The site on the TM0996/MTH895 family glutaredoxin-like protein, a bacterial target, posed a mixed chemical problem. A valine-rich loop presented greasy side chains alongside polar backbone groups, with a short strand and a positively charged arginine nearby. Any binder had to cover nonpolar surface without stranding the polar atoms within it. All structures and binding outcomes described here were computed, and none was measured experimentally.

Target sequence: MEIKVLGPGCARCRQLEKDVRNLLGEINVATDLEKIEDMNEFAEYNVVVTPALVINGQVKMAGKVPTKGQLKEWIEEAANG

Starting design, a 126-residue nanobody: QVQLVESGGGLVQAGGSLRLSCAASGRTSDIFATGWFRQAQGKEREFVATIWWDDGYAYYTNSVKGRFTISRDDATNTVYLQMNSLKPEDTAIYYCAAQSVTLDSSSGRPRYLTYWGQGTQVTVSS

Folding the sequences together gives this model.
Amino acid sequence: MEIKVLGPGCARCRQLEKDVRNLLGEINVATDLEKIEDMNEFAEYNVVVTPALVINGQVKMAGKVPTKGQLKEWIEEAANG
Amino acid sequence: QVQLVESGGGLVQAGGSLRLSCAASGRTSDIFATGWFRQAQGKEREFVATIWWDDGYAYYTNSVKGRFTISRDDATNTVYLQMNSLKPEDTAIYYCAAQSVTLDSSSGRPRYLTYWGQGTQVTVSS
């Protein structure tokens, strides 16, 4: 499972990263959380606006920080297959 | 569903200015952000700037800060990129892209889509 947080370090980007990190700790999921600030990767994922959450190459949310419930649902679905 | 039409590209001397336009038509109510990207010959497409439609918050890649300004006209659903103090390294095809979200009628979950324009050439001569 690959989780990527895309953003150039804005406050919303930091909030998303914090929320993902906290949730991974709560559900005890060991996976790579990657922060992507390299603009060349934004177009690759069809990301126009940040923050963006990409799980296994799929944009789950862009331009907003998801609720904890949404985030948990997406991460658990990806972890369990 | 959504069409994006870029205009305003062309040839300009270094130090000059251009204003690009990205006009959106179709189901524009689903669009919440518009961005500009550029691709120089032989390079990957890179991010330039994005603006949120709701509050006008904008941000830029570092190499264009202070020179480029992204803005939106609420009445016309048109996003602009004002490019000042142009340099030869700004030479590229400029693409606008719109980020949209709808609800999937069968699942009720949000579905994010991205629309791309055809691109407009900007050439900055020394």
């Amino acid at each position: 499972m690959e989780i990527k947080v895309l953003g150039p370090g804005c406050a919303r980007c930091r909030q998303l990263e914090k929320d993902v990190r906290n949730l991974l700790g709560e559900i005890n999921v060991a996976t790579d959380l990657e922060k992507i600030e390299d603009m060349n990767e934004f177009a690759e994922y069809n990301v126009v606006v940040t923050p963006a959450l990409v799980i296994n190459g799929q944009v789950k949310m862009a331009g907003k920080v998801p609720t904890k419930g949404q985030l948990k649902e997406w991460i658990e679905e990806a972890a369990n297959g | 569903q959504v069409q994006l039409v870029e205009s305003g590209g062309g040839l300009v001397q270094a130090g000059g200015s251009l204003r690009l336009s990205c006009a959106a038509s179709g189901r524009t109510s689903d669009i919440f952000a518009t961005g500009w990207f550029r691709q120089a010959q032989g390079k990957e497409r890179e991010f330039v700037a994005t603006i949120w439609w709701d509050d006008g918050y904008a941000y830029y890649t570092n190499s264009v800060k202070g020179r480029f300004t992204i803005s939106r006209d609420d009445a016309t659903n048109t996003v602009y990129l004002q490019m000042n103090s142009l340099k030869p390294e700004d030479t590229a095809i400029y693409y606008c892209a719109a980020q949209s979200v709808t609800l999937d009628s069968s699942s009720g979950r949000p579905r994010y889509l991205t629309y791309w324009g055809q691109g407009t050439q900007v050439t900055v001569s020394s």

Residues were numbered sequentially along each chain, not by an antibody scheme. At the start, the binder's three variable loops (CDR1, CDR2 and CDR3) converged on target V48 and V49, while its framework met target M39, N40 and A43. Each round altered the working design, the best obtained up to that point, which was replaced only by a variant that ranked higher.

Round 1 changed A to W at position 33, D to Y at position 55 and R to H at position 109. Versus the working design, this variant was predicted to bind worse. In CDR1, A33 had rested on target V49, and in CDR3, R109 had formed salt bridges with target E73 and E77; D55 in CDR2 had no steady partner. The variant could not be placed reliably, so crowding by tryptophan and loss of charge pairing remained only possible causes.

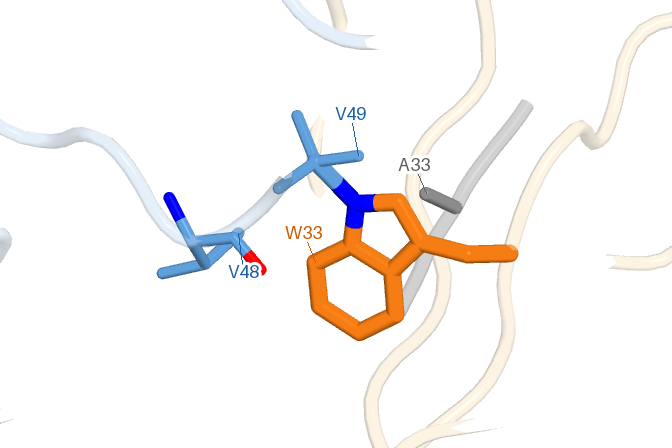
A to W at position 33 beside target V48 and V49, with the old side chain gray, the new one orange and target residues blue. Dashes in these pictures mark polar contacts in a single prediction; some don't hold up in repeat predictions, and the text doesn't count them.

Round 2 combined F to I at position 32, A to V at position 33 and Q to F at position 99, and amounted to a predicted setback. F32 in CDR1 had touched target V49 and A62, and Q99 in CDR3 had hydrogen-bonded to the backbone of target V48. No dependable complex emerged. A phenylalanine side chain cannot make that bond, although the three changes could not be judged separately.

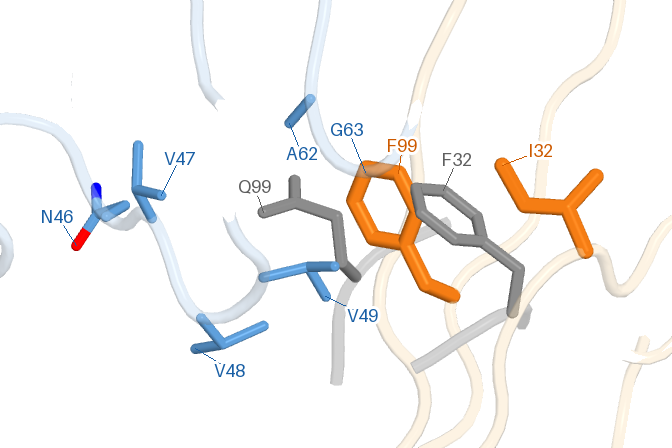
Q to F at position 99 and F to I at position 32, with target N46 to V49, A62 and G63.

Where Y was changed to F at position 59, in round 3, predicted affinity was preserved. This CDR2 residue gave up its hydrogen bond to the backbone of target T50 and lay against target P8 and M39, while binder Q99 gained a bond to the target N46 backbone. These gains plausibly offset the missing hydroxyl. The change was not kept.

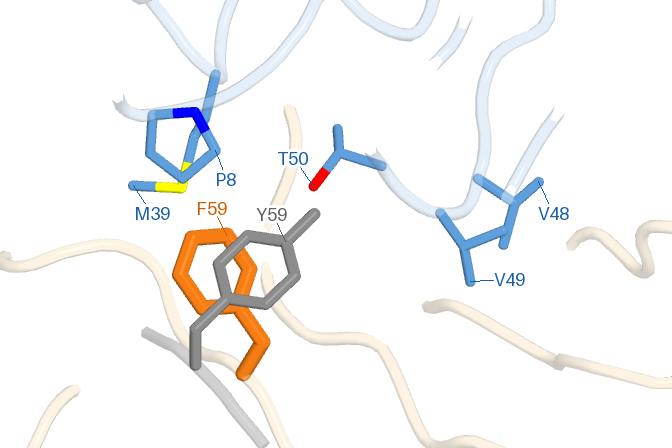
Y to F at position 59, with target P8, M39 and V48 to T50.

Round 4 changed A to S at position 97 and, relative to the working design, was predicted to bind worse. The alanine, at the base of CDR3, had only grazed target V48, and the serine variant gave no trustworthy placement. A hydroxyl may be costly beside a valine, but so slight a contact explained little.

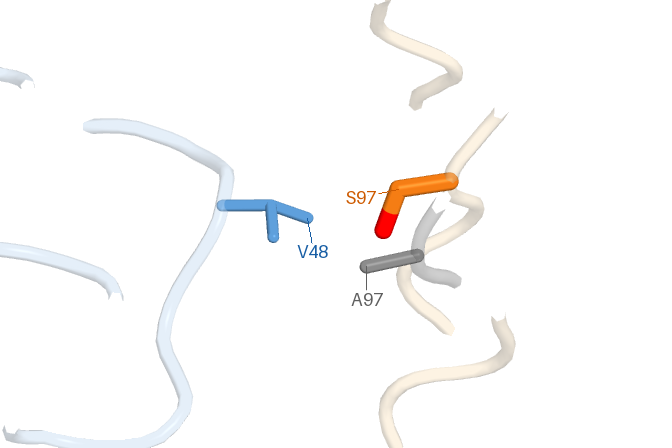
A to S at position 97 beside target V48.

In round 5, Y to D at position 112 was a computed setback. The CDR3 tyrosine had lain along the target strand from V59 to A62, and without it the binding arrangement was uncertain. A short, charged aspartate presumably could not replace the broad cover that a ring gave this largely nonpolar stretch.

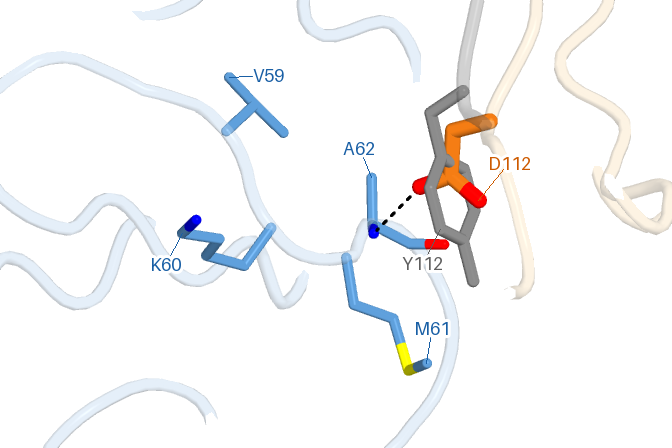
Y to D at position 112, with target V59, K60, M61 and A62.

With T changed to V at position 114, in round 6, predicted affinity climbed. The CDR3 threonine had hydrogen-bonded to the backbone of target N46, whereas valine packed against target N46, V47 and V48. The two side chains have nearly the same shape, suggesting that this spot preferred a methyl to a hydroxyl. Contacts also shifted elsewhere, with binder Y57 reaching target R12 and binder F37 leaving target A43. This variant became the working design.

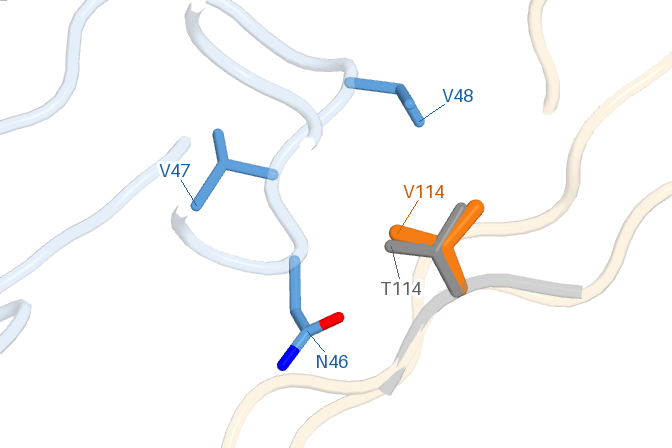
T to V at position 114, with target N46, V47 and V48 and the old binder laid onto the new pose.

Round 7 changed F to I at position 32, W to R at position 52 and V to A at position 101. Against the working design, the variant was predicted to bind better. In CDR2, W52 had covered target V49, T50 and G63. Arginine retained V49, hydrogen-bonded to the target T50 backbone and lay against target R12 despite their like charges. Binder D54 gained a salt bridge to R12, which may have eased the repulsion. I32 only brushed the target, and position 101 in CDR3 stayed out of steady contact. No single change could be credited, and all three were carried forward.

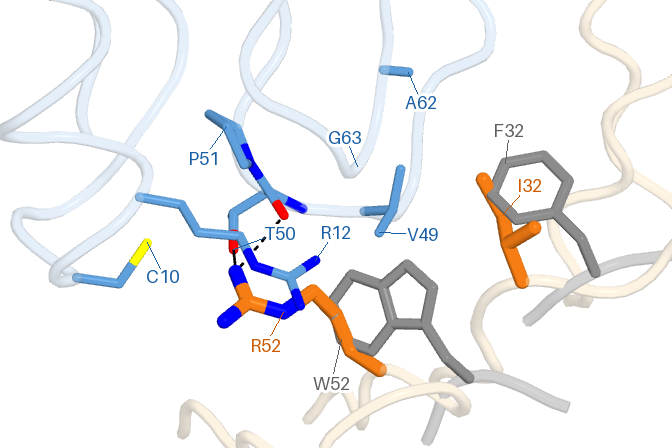
W to R at position 52 and F to I at position 32, with target residues including R12, V49, T50 and A62.

Round 8 introduced I to Q at position 32, A to M at position 33 and R to F at position 52, together a large predicted setback. No reliable complex remained to inspect. Phenylalanine could not reproduce the arginine's bond to the target T50 backbone, and methionine may have crowded target V49, but neither effect was isolated.

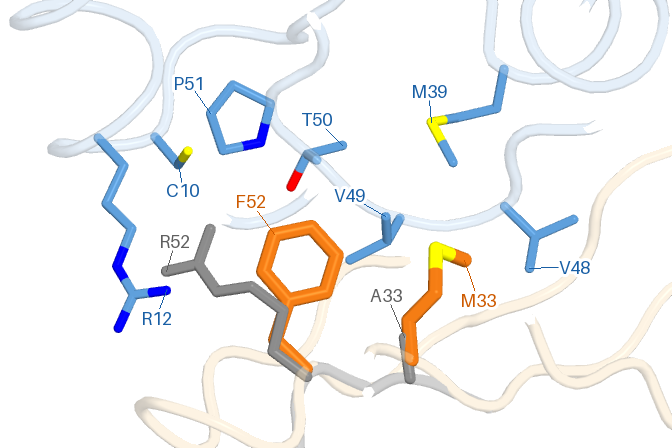
R to F at position 52 and A to M at position 33, laid onto the earlier design's pose, with target residues including R12, V49 and T50.

When round 9 changed I to Y at position 32, Y to L at position 57 and Y to W at position 59, modelled affinity slipped. Y32 gained a hydrogen bond to the target A62 backbone. In CDR2, position 57 moved from target C10 to R12, and position 59 kept target P8 but exchanged M39 for C10. Binder R52 traded its bond to the target T50 backbone for one to G63, and binder D54 lost its salt bridge. This rearrangement may have outweighed the new contacts.

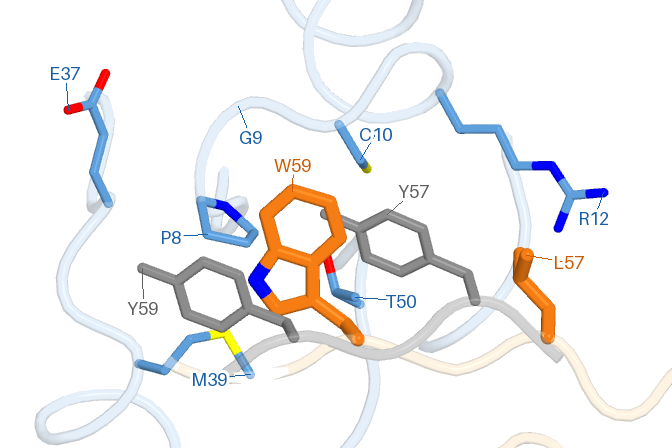
Y to W at position 59 and Y to L at position 57, with target residues including P8, C10, R12 and M39.

Round 10 changed R to P at position 52, D to S at position 54 and Y to R at position 112. Compared with the working design, it was predicted to bind far worse. None of the new residues held a steady contact, the binder shifted on the target, and its D55 lost a salt bridge to target R12. Weakening the CDR2 and CDR3 contacts at once probably left too little to hold the original arrangement.

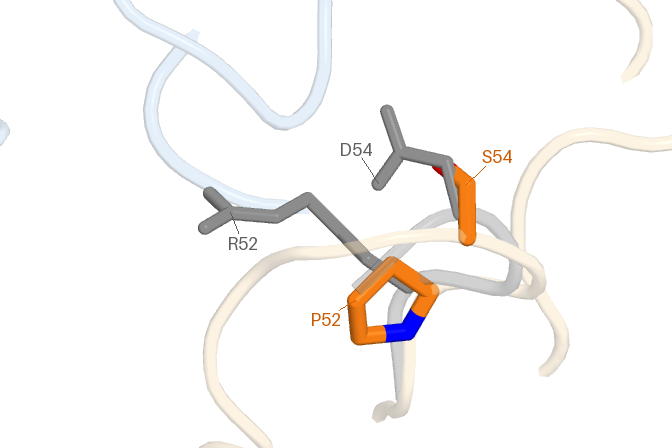
R to P at position 52 and D to S at position 54, with the old binder laid onto the new pose.

Round 11 made R to K at position 52 and D to E at positions 54 and 55, a neutral set in the predictions. Lysine retained target V49 and the bond to the target T50 backbone, and added one to target G63. Neither glutamate kept its salt bridge to target R12, although binder R109 gained one with target E73. Those particular bridges to R12 therefore seemed replaceable. The set was not adopted.

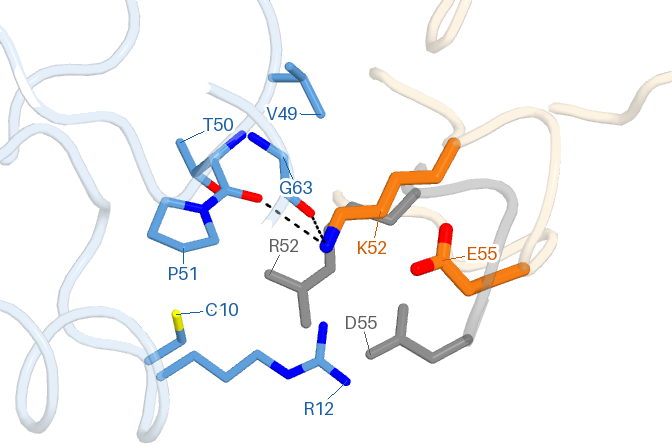
R to K at position 52 and D to E at position 55, with target residues including R12, V49, T50 and G63.

Where round 12 changed I to R at position 32, R to Y at position 52 and Y to S at position 59, predicted affinity fell sharply. The variant could not be positioned with confidence. Serine was probably too small to cover target P8 and M39 as tyrosine had, but the set also removed the arginine beside target T50 and put a charge near target V49.

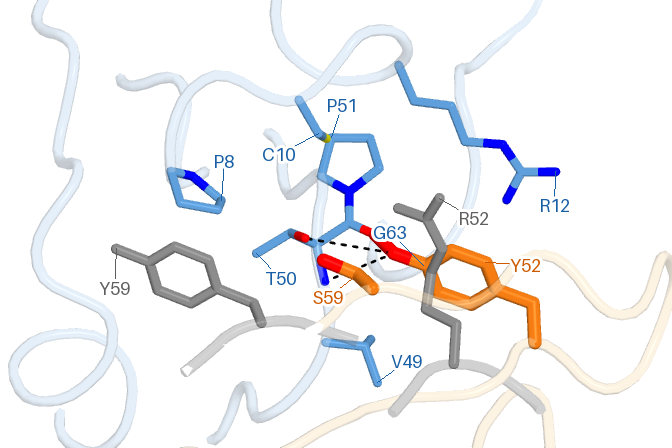
R to Y at position 52 and Y to S at position 59, with target residues including P8, R12, V49 and T50.

Round 13 changed T to M at position 34, Y to F at position 59 and L to P at position 113. Versus the working design, it was predicted to bind better. F59 covered target P8 and M39 just as tyrosine had, and neither position 34 in CDR1 nor 113 in CDR3 touched the target steadily before or after. Binder I32 settled onto target A62 and binder A97 onto target V48, while binder Y112 lost a hydrogen bond to the A62 backbone. Direct contacts did not explain the gain, which may have reflected loop shape. All three changes were kept.

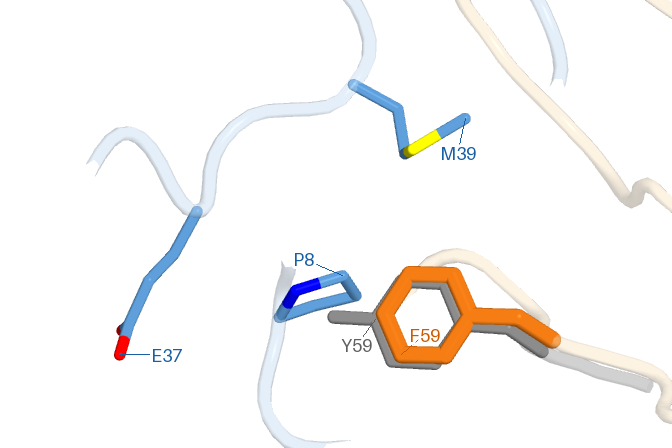
Y to F at position 59, with target P8, E37 and M39.

In round 14, D to T at position 55 came out as a predicted setback. The aspartate's salt bridge to target R12 gave way to no steady contact, and binder T50 lost its bond to the target V48 backbone. Since glutamate had been tolerated in round 11 without a bridge, negative charge near the two arginines may have mattered more than the exact pairing.

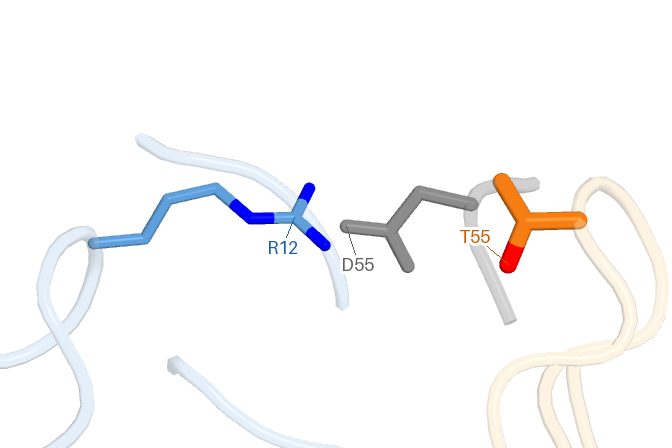
D to T at position 55 beside target R12.

With R changed to F at position 52, in round 15, computed affinity dropped steeply. Phenylalanine kept only target V49, losing the hydrogen bonds to target T50 and the packing on target R12. Binder D54 also lost its salt bridge, and binder Y57 left target C10. Tryptophan, arginine and lysine had each bonded to the target backbone from this position, so the lack of a side-chain donor was a likely cause.

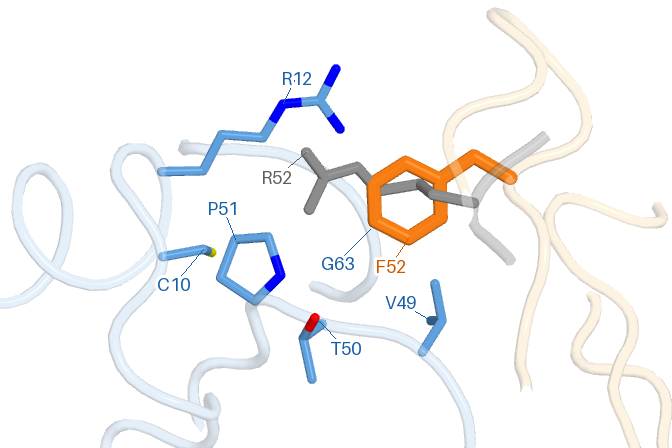
R to F at position 52, with target residues including C10, R12, V49 and T50.

Round 16 changed R to Y at position 52, Q to L at position 99 and Y to D at position 112. Relative to the working design, it was predicted to bind far worse, and it yielded no credible complex. Leucine lacked the amide with which Q99 could bond to the target N46 and V48 backbone, while aspartate at 112 had already been unfavorable alone. Tyrosine's share was unresolved.

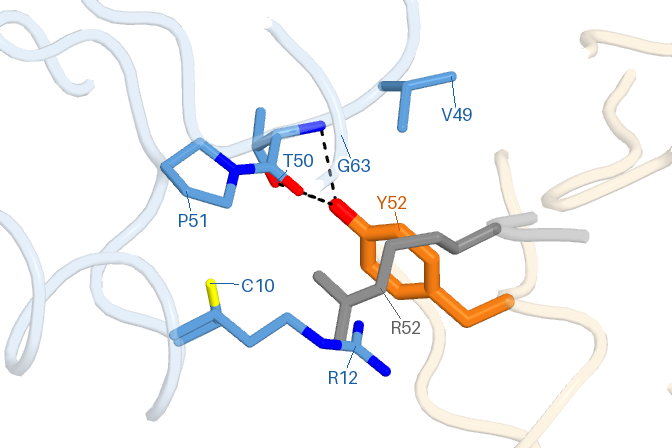
R to Y at position 52, with target residues including R12, V49, T50 and G63.

In round 17, P to Q at position 110 was predicted to be neutral. The CDR3 proline had only skimmed target K60, and glutamine found no steady partner, as might be expected at the rim of an interface. The working design stayed unchanged.

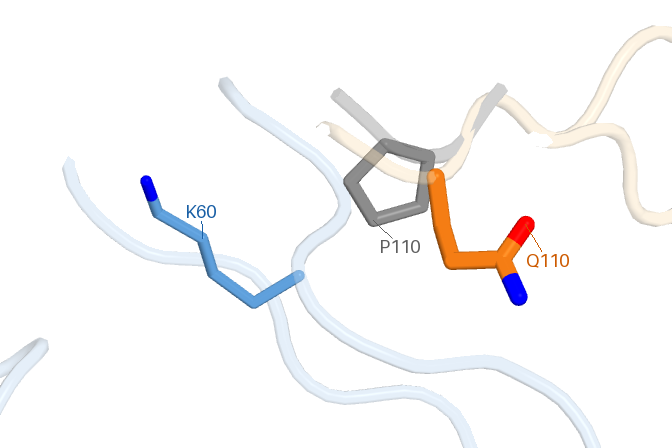
P to Q at position 110 beside target K60.

When round 18 changed Y to H at position 57, Y to D at position 112 and V to F at position 114, predicted affinity fell a long way. The original residues had covered target C10, the target strand, and target N46 and V48, respectively, and no convincing placement survived. Phenylalanine may have been too bulky, but the aspartate again confounded the comparison.

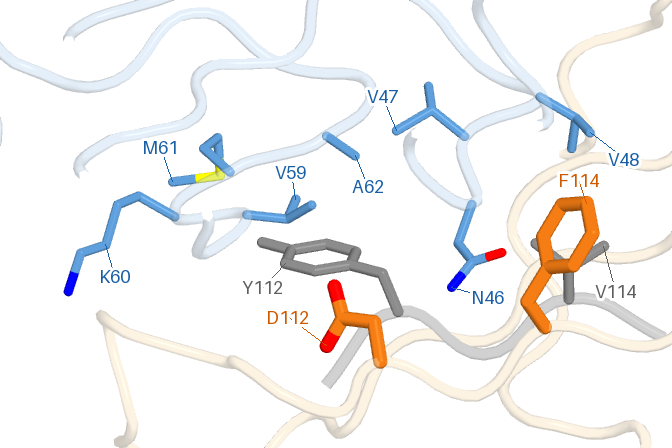
Y to D at position 112 and V to F at position 114, with target N46 to V48 and V59 to A62.

The best design overall came from round 13 and also carried the changes from rounds 6 and 7. It was predicted to bind far better than the starting design, although its modelled interface was only moderately confident.

Final sequence: QVQLVESGGGLVQAGGSLRLSCAASGRTSDIIAMGWFRQAQGKEREFVATIRWDDGYAFYTNSVKGRFTISRDDATNTVYLQMNSLKPEDTAIYYCAAQSATLDSSSGRPRYPVYWGQGTQVTVSS

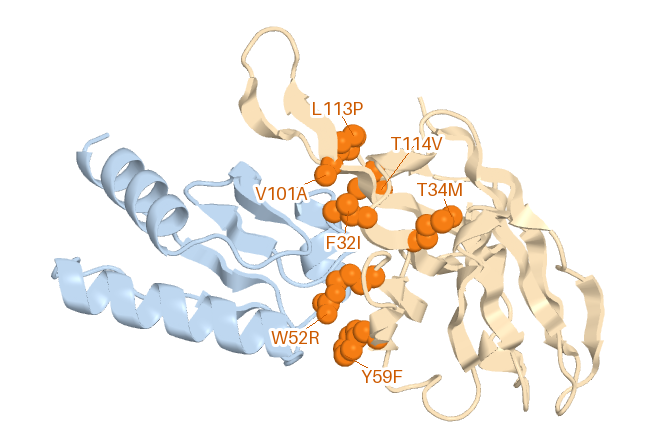
The whole final complex, with the target pale blue, the binder pale orange and side chains that differ from the start as orange spheres.

The predictions favored a binder that covered target V48 and V49 with compact side chains while hydrogen-bonding to the adjacent backbone. Valine at binder position 114 and alanine at 97 suited the nonpolar surface better than their hydroxyl-bearing counterparts, and binder T50 and Q99 supplied backbone bonds. Replacements for A33 and Q99 fared poorly, but were tested only in combinations. On the flanks, the favored design placed Y112 over target V59, M61 and A62, Y57 on target C10, and a ring at 59, with or without a hydroxyl, on target P8 and M39.

Beside target R12 and T50, the predictions favored a long hydrogen-bond donor at binder position 52, arginine or possibly lysine, with acidic neighbors at 54 and 55. The clearest choices to avoid, each unfavorable on its own, were phenylalanine at 52, threonine at 55, serine at 97 and aspartate at 112.